The target is an archaeal cyclophilin TM1367-like domain-containing protein.

Target sequence: MEIRGKAKITCDLKRHLSPRTVGTIMRSLPLEGHAHLLGKSILYFETSVDSGIERSRTEFKKGDVAFLPSTGSICFFLNDTVFAKTMTPIGKLDGDVESLKDAKSGDVLCVYEDTA

Starting nanobody, numbered sequentially along the chain: EVQLVESGGGLVQAGGSLRLFCAASGFISSIFMIAWLRQAPGKRREWVAYINSDDGINYADSVRDRFTISRDNAKNTVSLQMNSLKPEDTAIYFCAAVEEFGIVTNGDSNVGVHWGQGTQVTVSS

Modelled complex:
């Protein structure tokens, strides 16, 4: 995952967490969209990925990556949170999650396969 | 608009029990989660327990197996049964109603949350 012109961090998508959703996302890469922030806790962007509810939960920890089916959003957790609705767990960030704190609304987020 | 009133706080000896109540009124159909949070003097506010609209329940590790959250839909109340109380449980306890895209965190980063006034719980050693 990359915040264009700002930061780059490894996003480890874990198929065993949510096999259908992770598979669909991986087949859809590369993905990009405009950054949105929910409080100071969730960085997300909307995609056109369509996957139903799978192994959903409400609690996520700093560094978690989840998919919100209702909006097709890929969500990156910058803080331990309890969300009012459920999200599908899809992976974890591997690296300095604090580097994402400088993201602002309107930045471009890119998720793509790591080729090196 | 959602209105919340907490009750049931007080002074109790260590090892004792209290039951807190949160009565909700107003636009409660817009609420997806009711949570209990607490704030001890000089500490950040922390979530303690929650119950969502699908009756999913969870607890902070510090209170797991001692506290029980339950809901009475007929009375639009949520309660928190607190057993085996310890001095470190001393805090102001807040009821919080969380809207559809709301977030509860430890500290001040909560989003889409309506707060009650709080009720004091004091656990003496």

All structures and binding outcomes here are computed predictions, not measurements.

## Variant 1: E100S

The first change was E100S in the binder's CDR3, where the glutamate lay against target K85 and formed a salt bridge with it. The predicted outcome was a decline in binding from the starting design, which remained the parent. The variant could not be placed on the target with confidence. Serine is short and uncharged, so losing the pairing with the lysine was the likely cost.

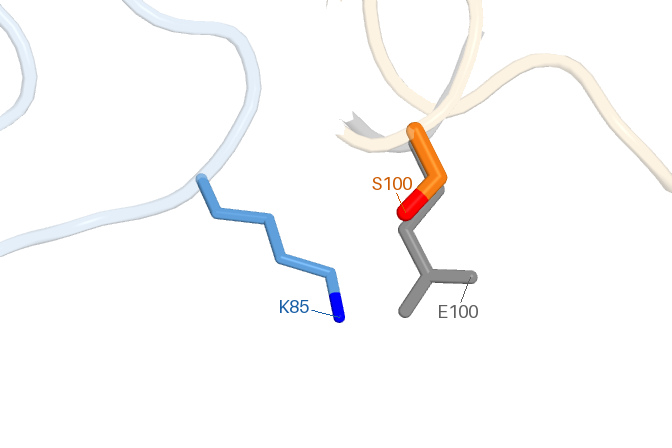
E100S beside target K85, with the old side chain in gray, the new one in orange and the target residue in blue. In every panel, a dashed line is a polar contact in that particular model; the description keeps to bonds found in a majority of the models.

## Variant 2: N52F

N52F put an aromatic ring in CDR2, in place of an asparagine that only grazed target T58. Checked in silico, it looked like a downgrade and was set aside. No reliable binding geometry emerged, and so faint an original contact did not explain the loss. The small polar side chain may have mattered to the shape of CDR2 itself.

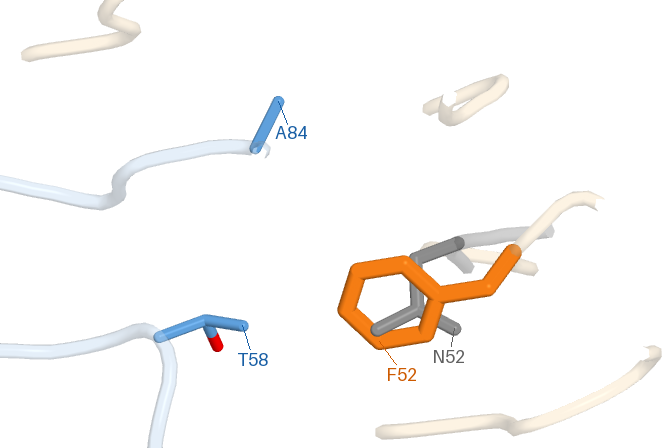
N52F with target T58 and A84.

## Variant 3: N58H

Binder N58, also in CDR2, rested against target E59 and hydrogen-bonded to it. In the N58H variant, predicted recognition of the target was poorer than in the parent, so the asparagine stayed. The modelled complex was too uncertain to show new contacts. Histidine can donate a hydrogen bond too, but its larger ring probably could not present the donor where the asparagine amide had.

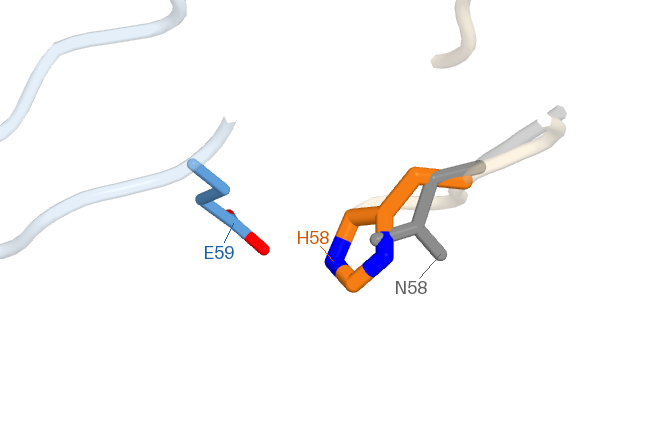
N58H with target E59.

## Variant 4: T105D

The change T105D replaced a CDR3 threonine that sat against target T81. Computed binding declined, and the change was dropped. There was no dependable arrangement of the two chains to inspect. Aspartate adds a charge and lacks threonine's methyl group and branching next to the backbone, so it plausibly fitted less well against T81.

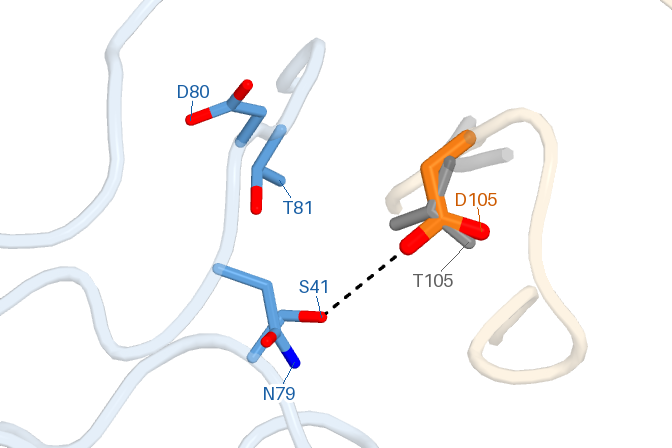
T105D with target S41, N79, D80 and T81.

## Variant 5: V111Q

V111Q exchanged a CDR3 valine in contact with target L38 for a longer, polar residue. In the prediction it looked like a step down, and the valine was retained. Where the variant would sit remained unclear. Valine against leucine is a simple hydrophobic match, and an amide that prefers water or a hydrogen-bonding partner was probably a poor substitute.

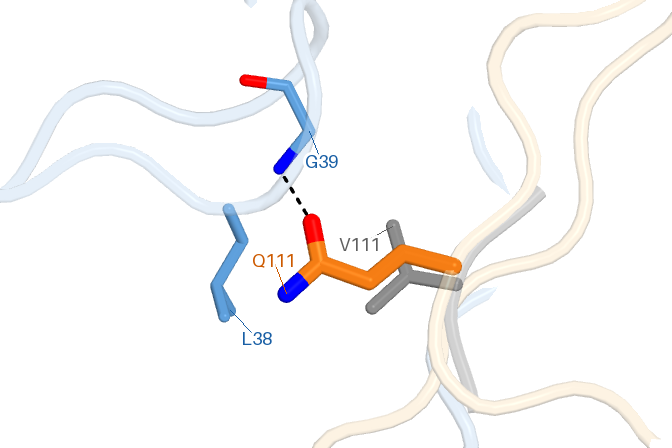
V111Q with target L38 and G39.

## Variant 6: E100L

E100L placed a hydrophobic side chain at the CDR3 position that formed the salt bridge to target K85. Modelled recognition was poorer than in the parent, which kept its glutamate. The variant gave no trustworthy complex. Leucine could in principle lie along the lysine's carbon chain, so the declines with both leucine and serine suggested that the negative charge was what mattered.

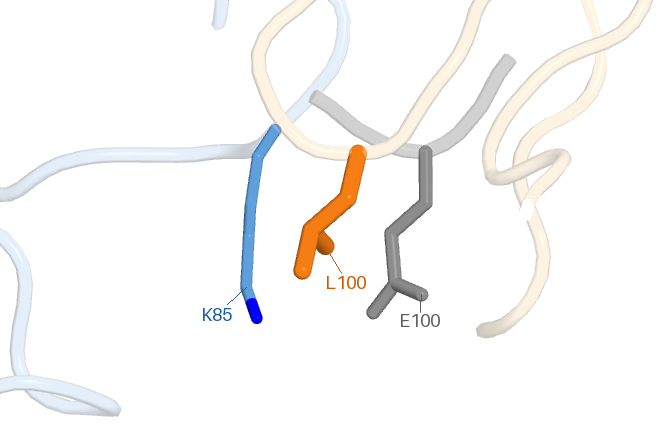
E100L with target K85.

## Variant 7: N58W

The change N58W put a tryptophan in CDR2 where asparagine had hydrogen-bonded to target E59. The expected effect on binding was a decline, and the parent stood. The indole's contacts could not be assigned reliably. As with histidine, a donor mounted on a bulky ring seemed unable to stand in for the compact amide.

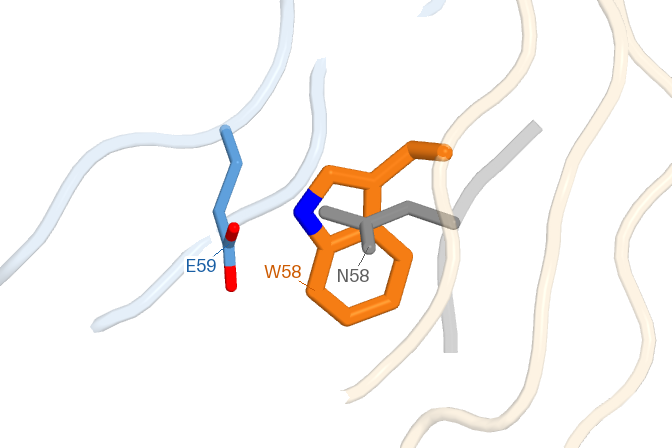
N58W with target E59.

## Variant 8: G56I

G56I added a branched hydrophobic side chain at a CDR2 glycine that had no consistent contact with the target. Evaluated computationally, it looked like an upgrade, and this variant became the parent.

The new isoleucine lay against target T58. It probably helped by covering some of that threonine's nonpolar surface, extending the patch that binder Y50 and N58 already formed around target T58 and E59. Replacing glycine may also have made the loop less flexible.

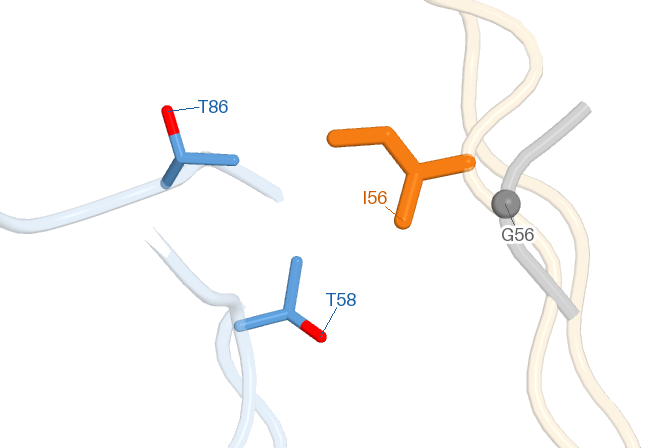
G56I with target T58 and T86.

## Variant 9: T105S

On the G56I parent, T105S removed a methyl group from the CDR3 residue touching target T81 while keeping its hydroxyl. Predicted recognition was poorer than in the parent, and the change was not kept.

The serine no longer lay against T81 and only brushed target S41 and D80. Elsewhere, binder F32 gained contact with target K85 and binder I103 with target T81, while binder Y50 lost its packing against target T58 and binder F101 left K85. Threonine's compact, branched shape likely helped seat the loop, which a hydroxyl alone could not do.

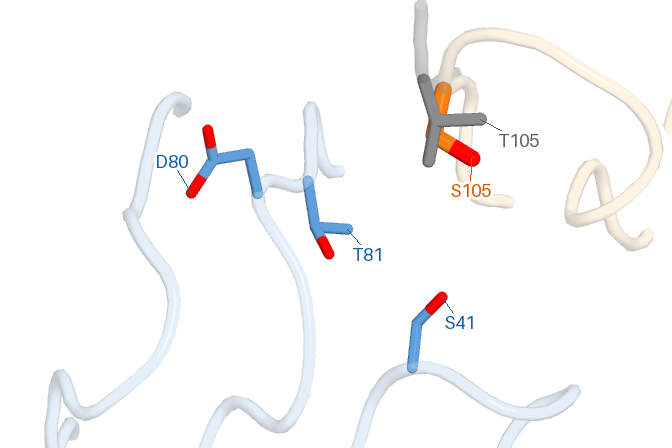
T105S with target S41, D80 and T81.

## Variant 10: N52V

The change N52V replaced the CDR2 asparagine that, in this parent, lightly touched target T58 and A84. The predicted result was weaker binding, so N52 stayed. No convincing placement was found, and the contacts again offered little explanation. With both a small and a large hydrophobic residue disfavored, a role for asparagine's polarity or backbone preferences seemed more likely than a simple size limit.

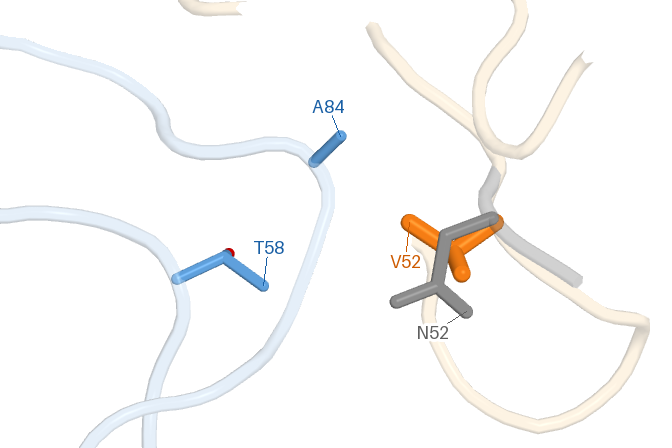
N52V with target T58 and A84.

## Variant 11: I28T

I28T made a CDR1 residue smaller and more polar at a position with no persistent target contact. In silico it looked like a downgrade, and the parent was unchanged. The threonine made no lasting contact either, so the interface did not account for the result. An indirect effect on CDR1 conformation was possible.

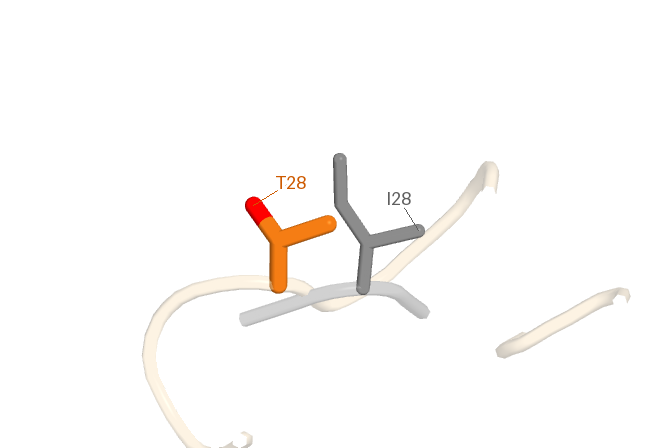
I28T, with no target residue close enough to be drawn.

## Variant 12: Y50R

Binder Y50 in CDR2 hydrogen-bonded to target T58 and E59 and lay against both, as well as target V82. In the Y50R variant, computed recognition was far poorer than in the parent, and the change was rejected.

The variant had no well-defined position on the target. Arginine might seem a natural partner for E59, but tyrosine offered a rigid ring for packing together with a hydroxyl for hydrogen bonding. A flexible, charged side chain probably could not fill both roles.

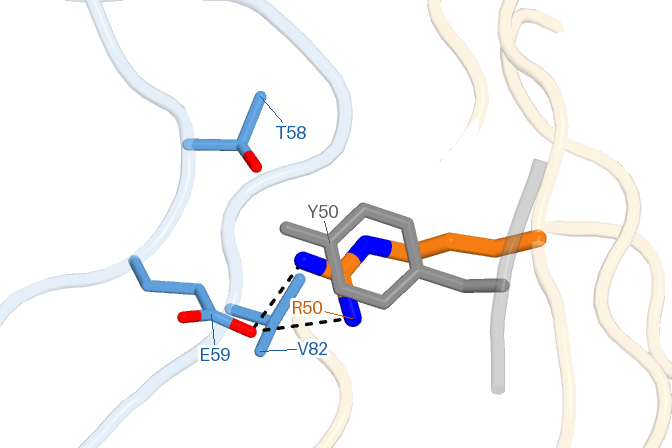
Y50R with target T58, E59 and V82.

## Variant 13: F101L

The change F101L swapped a CDR3 phenylalanine lying against target K85 for a smaller aliphatic residue. Predicted binding fell sharply, and the phenylalanine was kept. The resulting structure was too uncertain to interpret. Hydrophobicity alone appeared insufficient here, and the broad, flat ring may have been needed to cover the target surface or to brace CDR3.

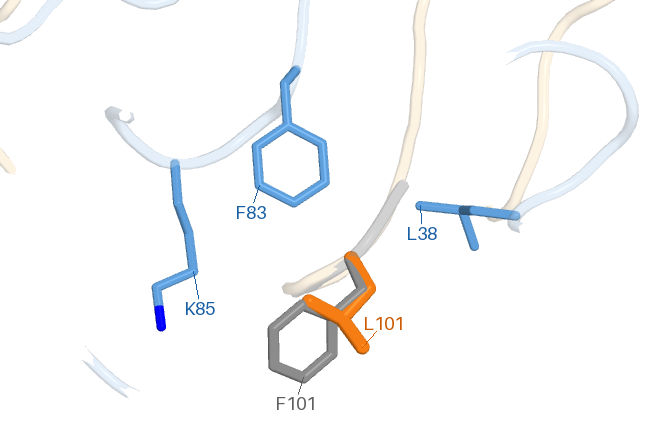
F101L with target L38, F83 and K85.

## Variant 14: I103D

I103D introduced a carboxylate where the CDR3 isoleucine nestled against target L38 and F83. When modelled, it looked like a severe downgrade and went no further. No credible bound arrangement was obtained. Pressing a charge against leucine and phenylalanine would strip away its water with little in return, which likely compounded the loss of hydrophobic contact.

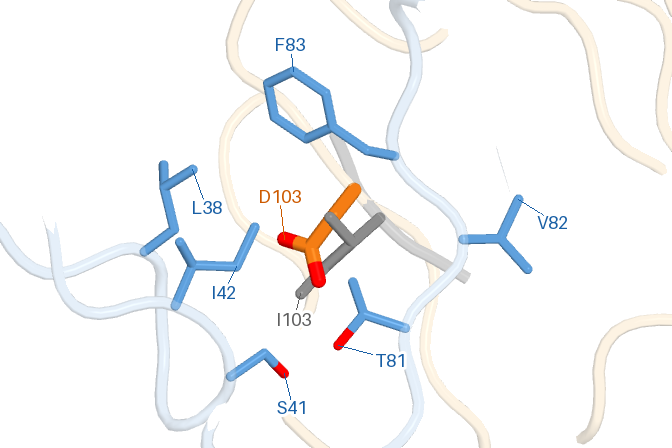
I103D with target L38, S41, I42, T81, V82 and F83.

## Variant 15: S109D

Binder S109 in CDR3 made only glancing contact with target S41. In the S109D variant, predicted recognition was greatly improved over the parent, and the design carrying G56I and S109D became the new parent.

The aspartate settled against target G39 and K40, hydrogen-bonded to the backbone of K40 and S41, and also bonded to the S41 side chain. Binder F32 took the place of F101 against target K85, and binder I103 gained contact with target T81. Those same shifts had accompanied the decline with T105S, so the aspartate's own bonds were the more likely source of the gain. Backbone NH groups and a serine hydroxyl suit a carboxylate well, because they can replace the water it gives up.

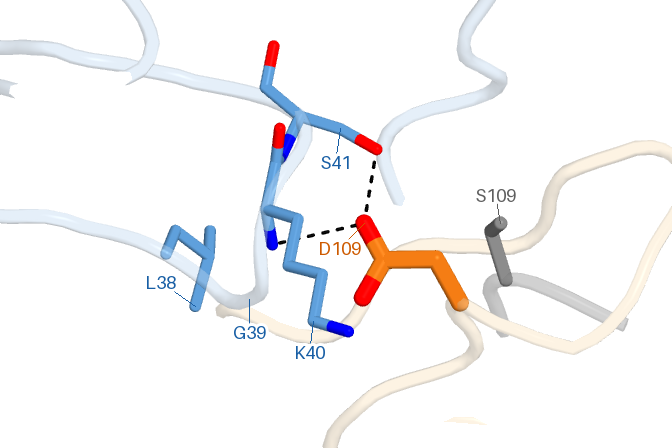
S109D with target L38, G39, K40 and S41.

## Variant 16: I103N

The change I103N put a neutral amide at the CDR3 position that now touched target L38, T81 and F83. The computed outcome was a decline in binding, and the isoleucine remained.

The asparagine still met L38 and F83 and formed a hydrogen bond to T81. Binder V104 also gained a backbone hydrogen bond to T81, and binder F101 reached target T71. These additions apparently did not repay the cost of setting a polar group against a hydrophobic patch. The penalty was smaller than for aspartate, as expected without a charge, although the two variants had different parents.

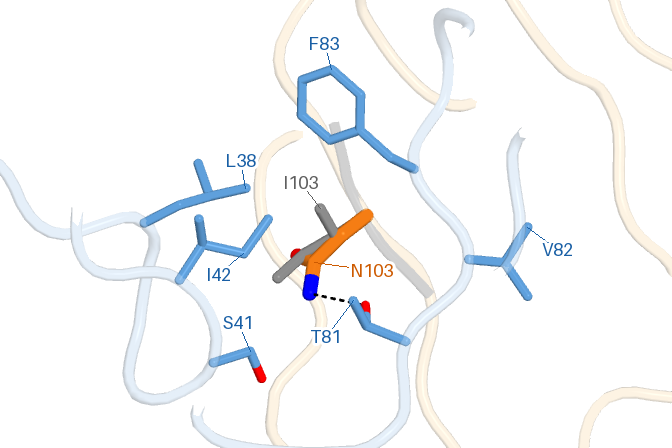
I103N with target L38, S41, I42, T81, V82 and F83.

## Variant 17: T105Y

T105Y placed a large aromatic residue where the CDR3 threonine met target T81. Checked in silico, it looked like a major downgrade and was discarded. The tyrosine lay against target N79 and D80 instead of T81, suggesting that the ring did not fit the original site. Together with the aspartate and serine variants, this pointed to a preference for threonine's particular size and shape.

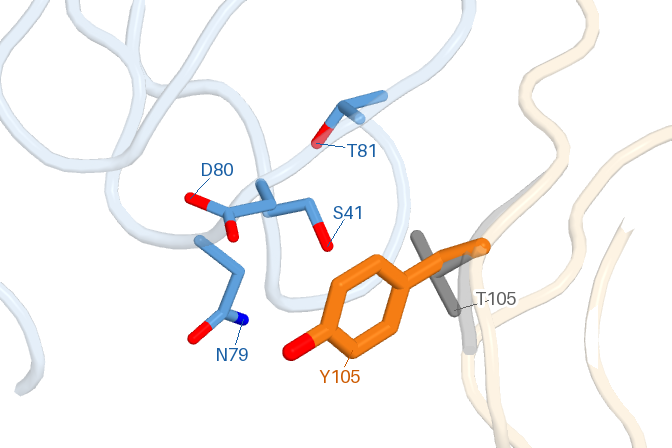
T105Y with target S41, N79, D80 and T81.

## The resulting design

The best design overall carried G56I and S109D. It was predicted to bind far better than the starting nanobody, with moderate confidence in the modelled interface.

Final sequence: EVQLVESGGGLVQAGGSLRLFCAASGFISSIFMIAWLRQAPGKRREWVAYINSDDIINYADSVRDRFTISRDNAKNTVSLQMNSLKPEDTAIYFCAAVEEFGIVTNGDDNVGVHWGQGTQVTVSS

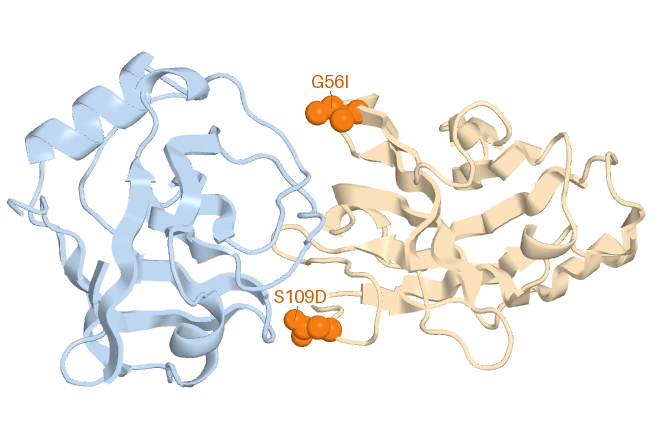
The final complex, with the target in pale blue, the binder in pale orange and the side chains changed by G56I and S109D as orange spheres.

## What the target wants from a binder

The predictions favored a CDR3 running along target residues T81 to K85, with binder G102 and V104 bonded backbone to backbone with target A84 and V82. Around that pairing, they favored a negative charge at binder position 100 for target K85, an aromatic ring at 101, and threonine at 105 for target T81. Hydrophobic residues suited binder positions 103 and 111, both against target L38, with 103 also against F83. Binder F32, M33, W47 and V98 added packing but were never varied.

The largest predicted gain came from aspartate at binder position 109, facing the hydrogen-bond donors of target K40 and S41. In CDR2, tyrosine at 50 and asparagine at 58 best served the target's T58 and E59 patch. Isoleucine was preferred to glycine at 56, although its contact with T58 was not evident in the final interface, leaving its role uncertain.

The predictions weighed most heavily against arginine at binder position 50, leucine at 101, aspartate at 103 and tyrosine at 105. They also disfavored neutral residues at 100, rings at 58, amides at 103 or 111, serine or aspartate at 105, and the changes tried at I28 and N52, despite little or no target contact at those two positions. Overall, they favored adding a polar group where the target offered several partners for it, while keeping the existing hydrophobic contacts intact.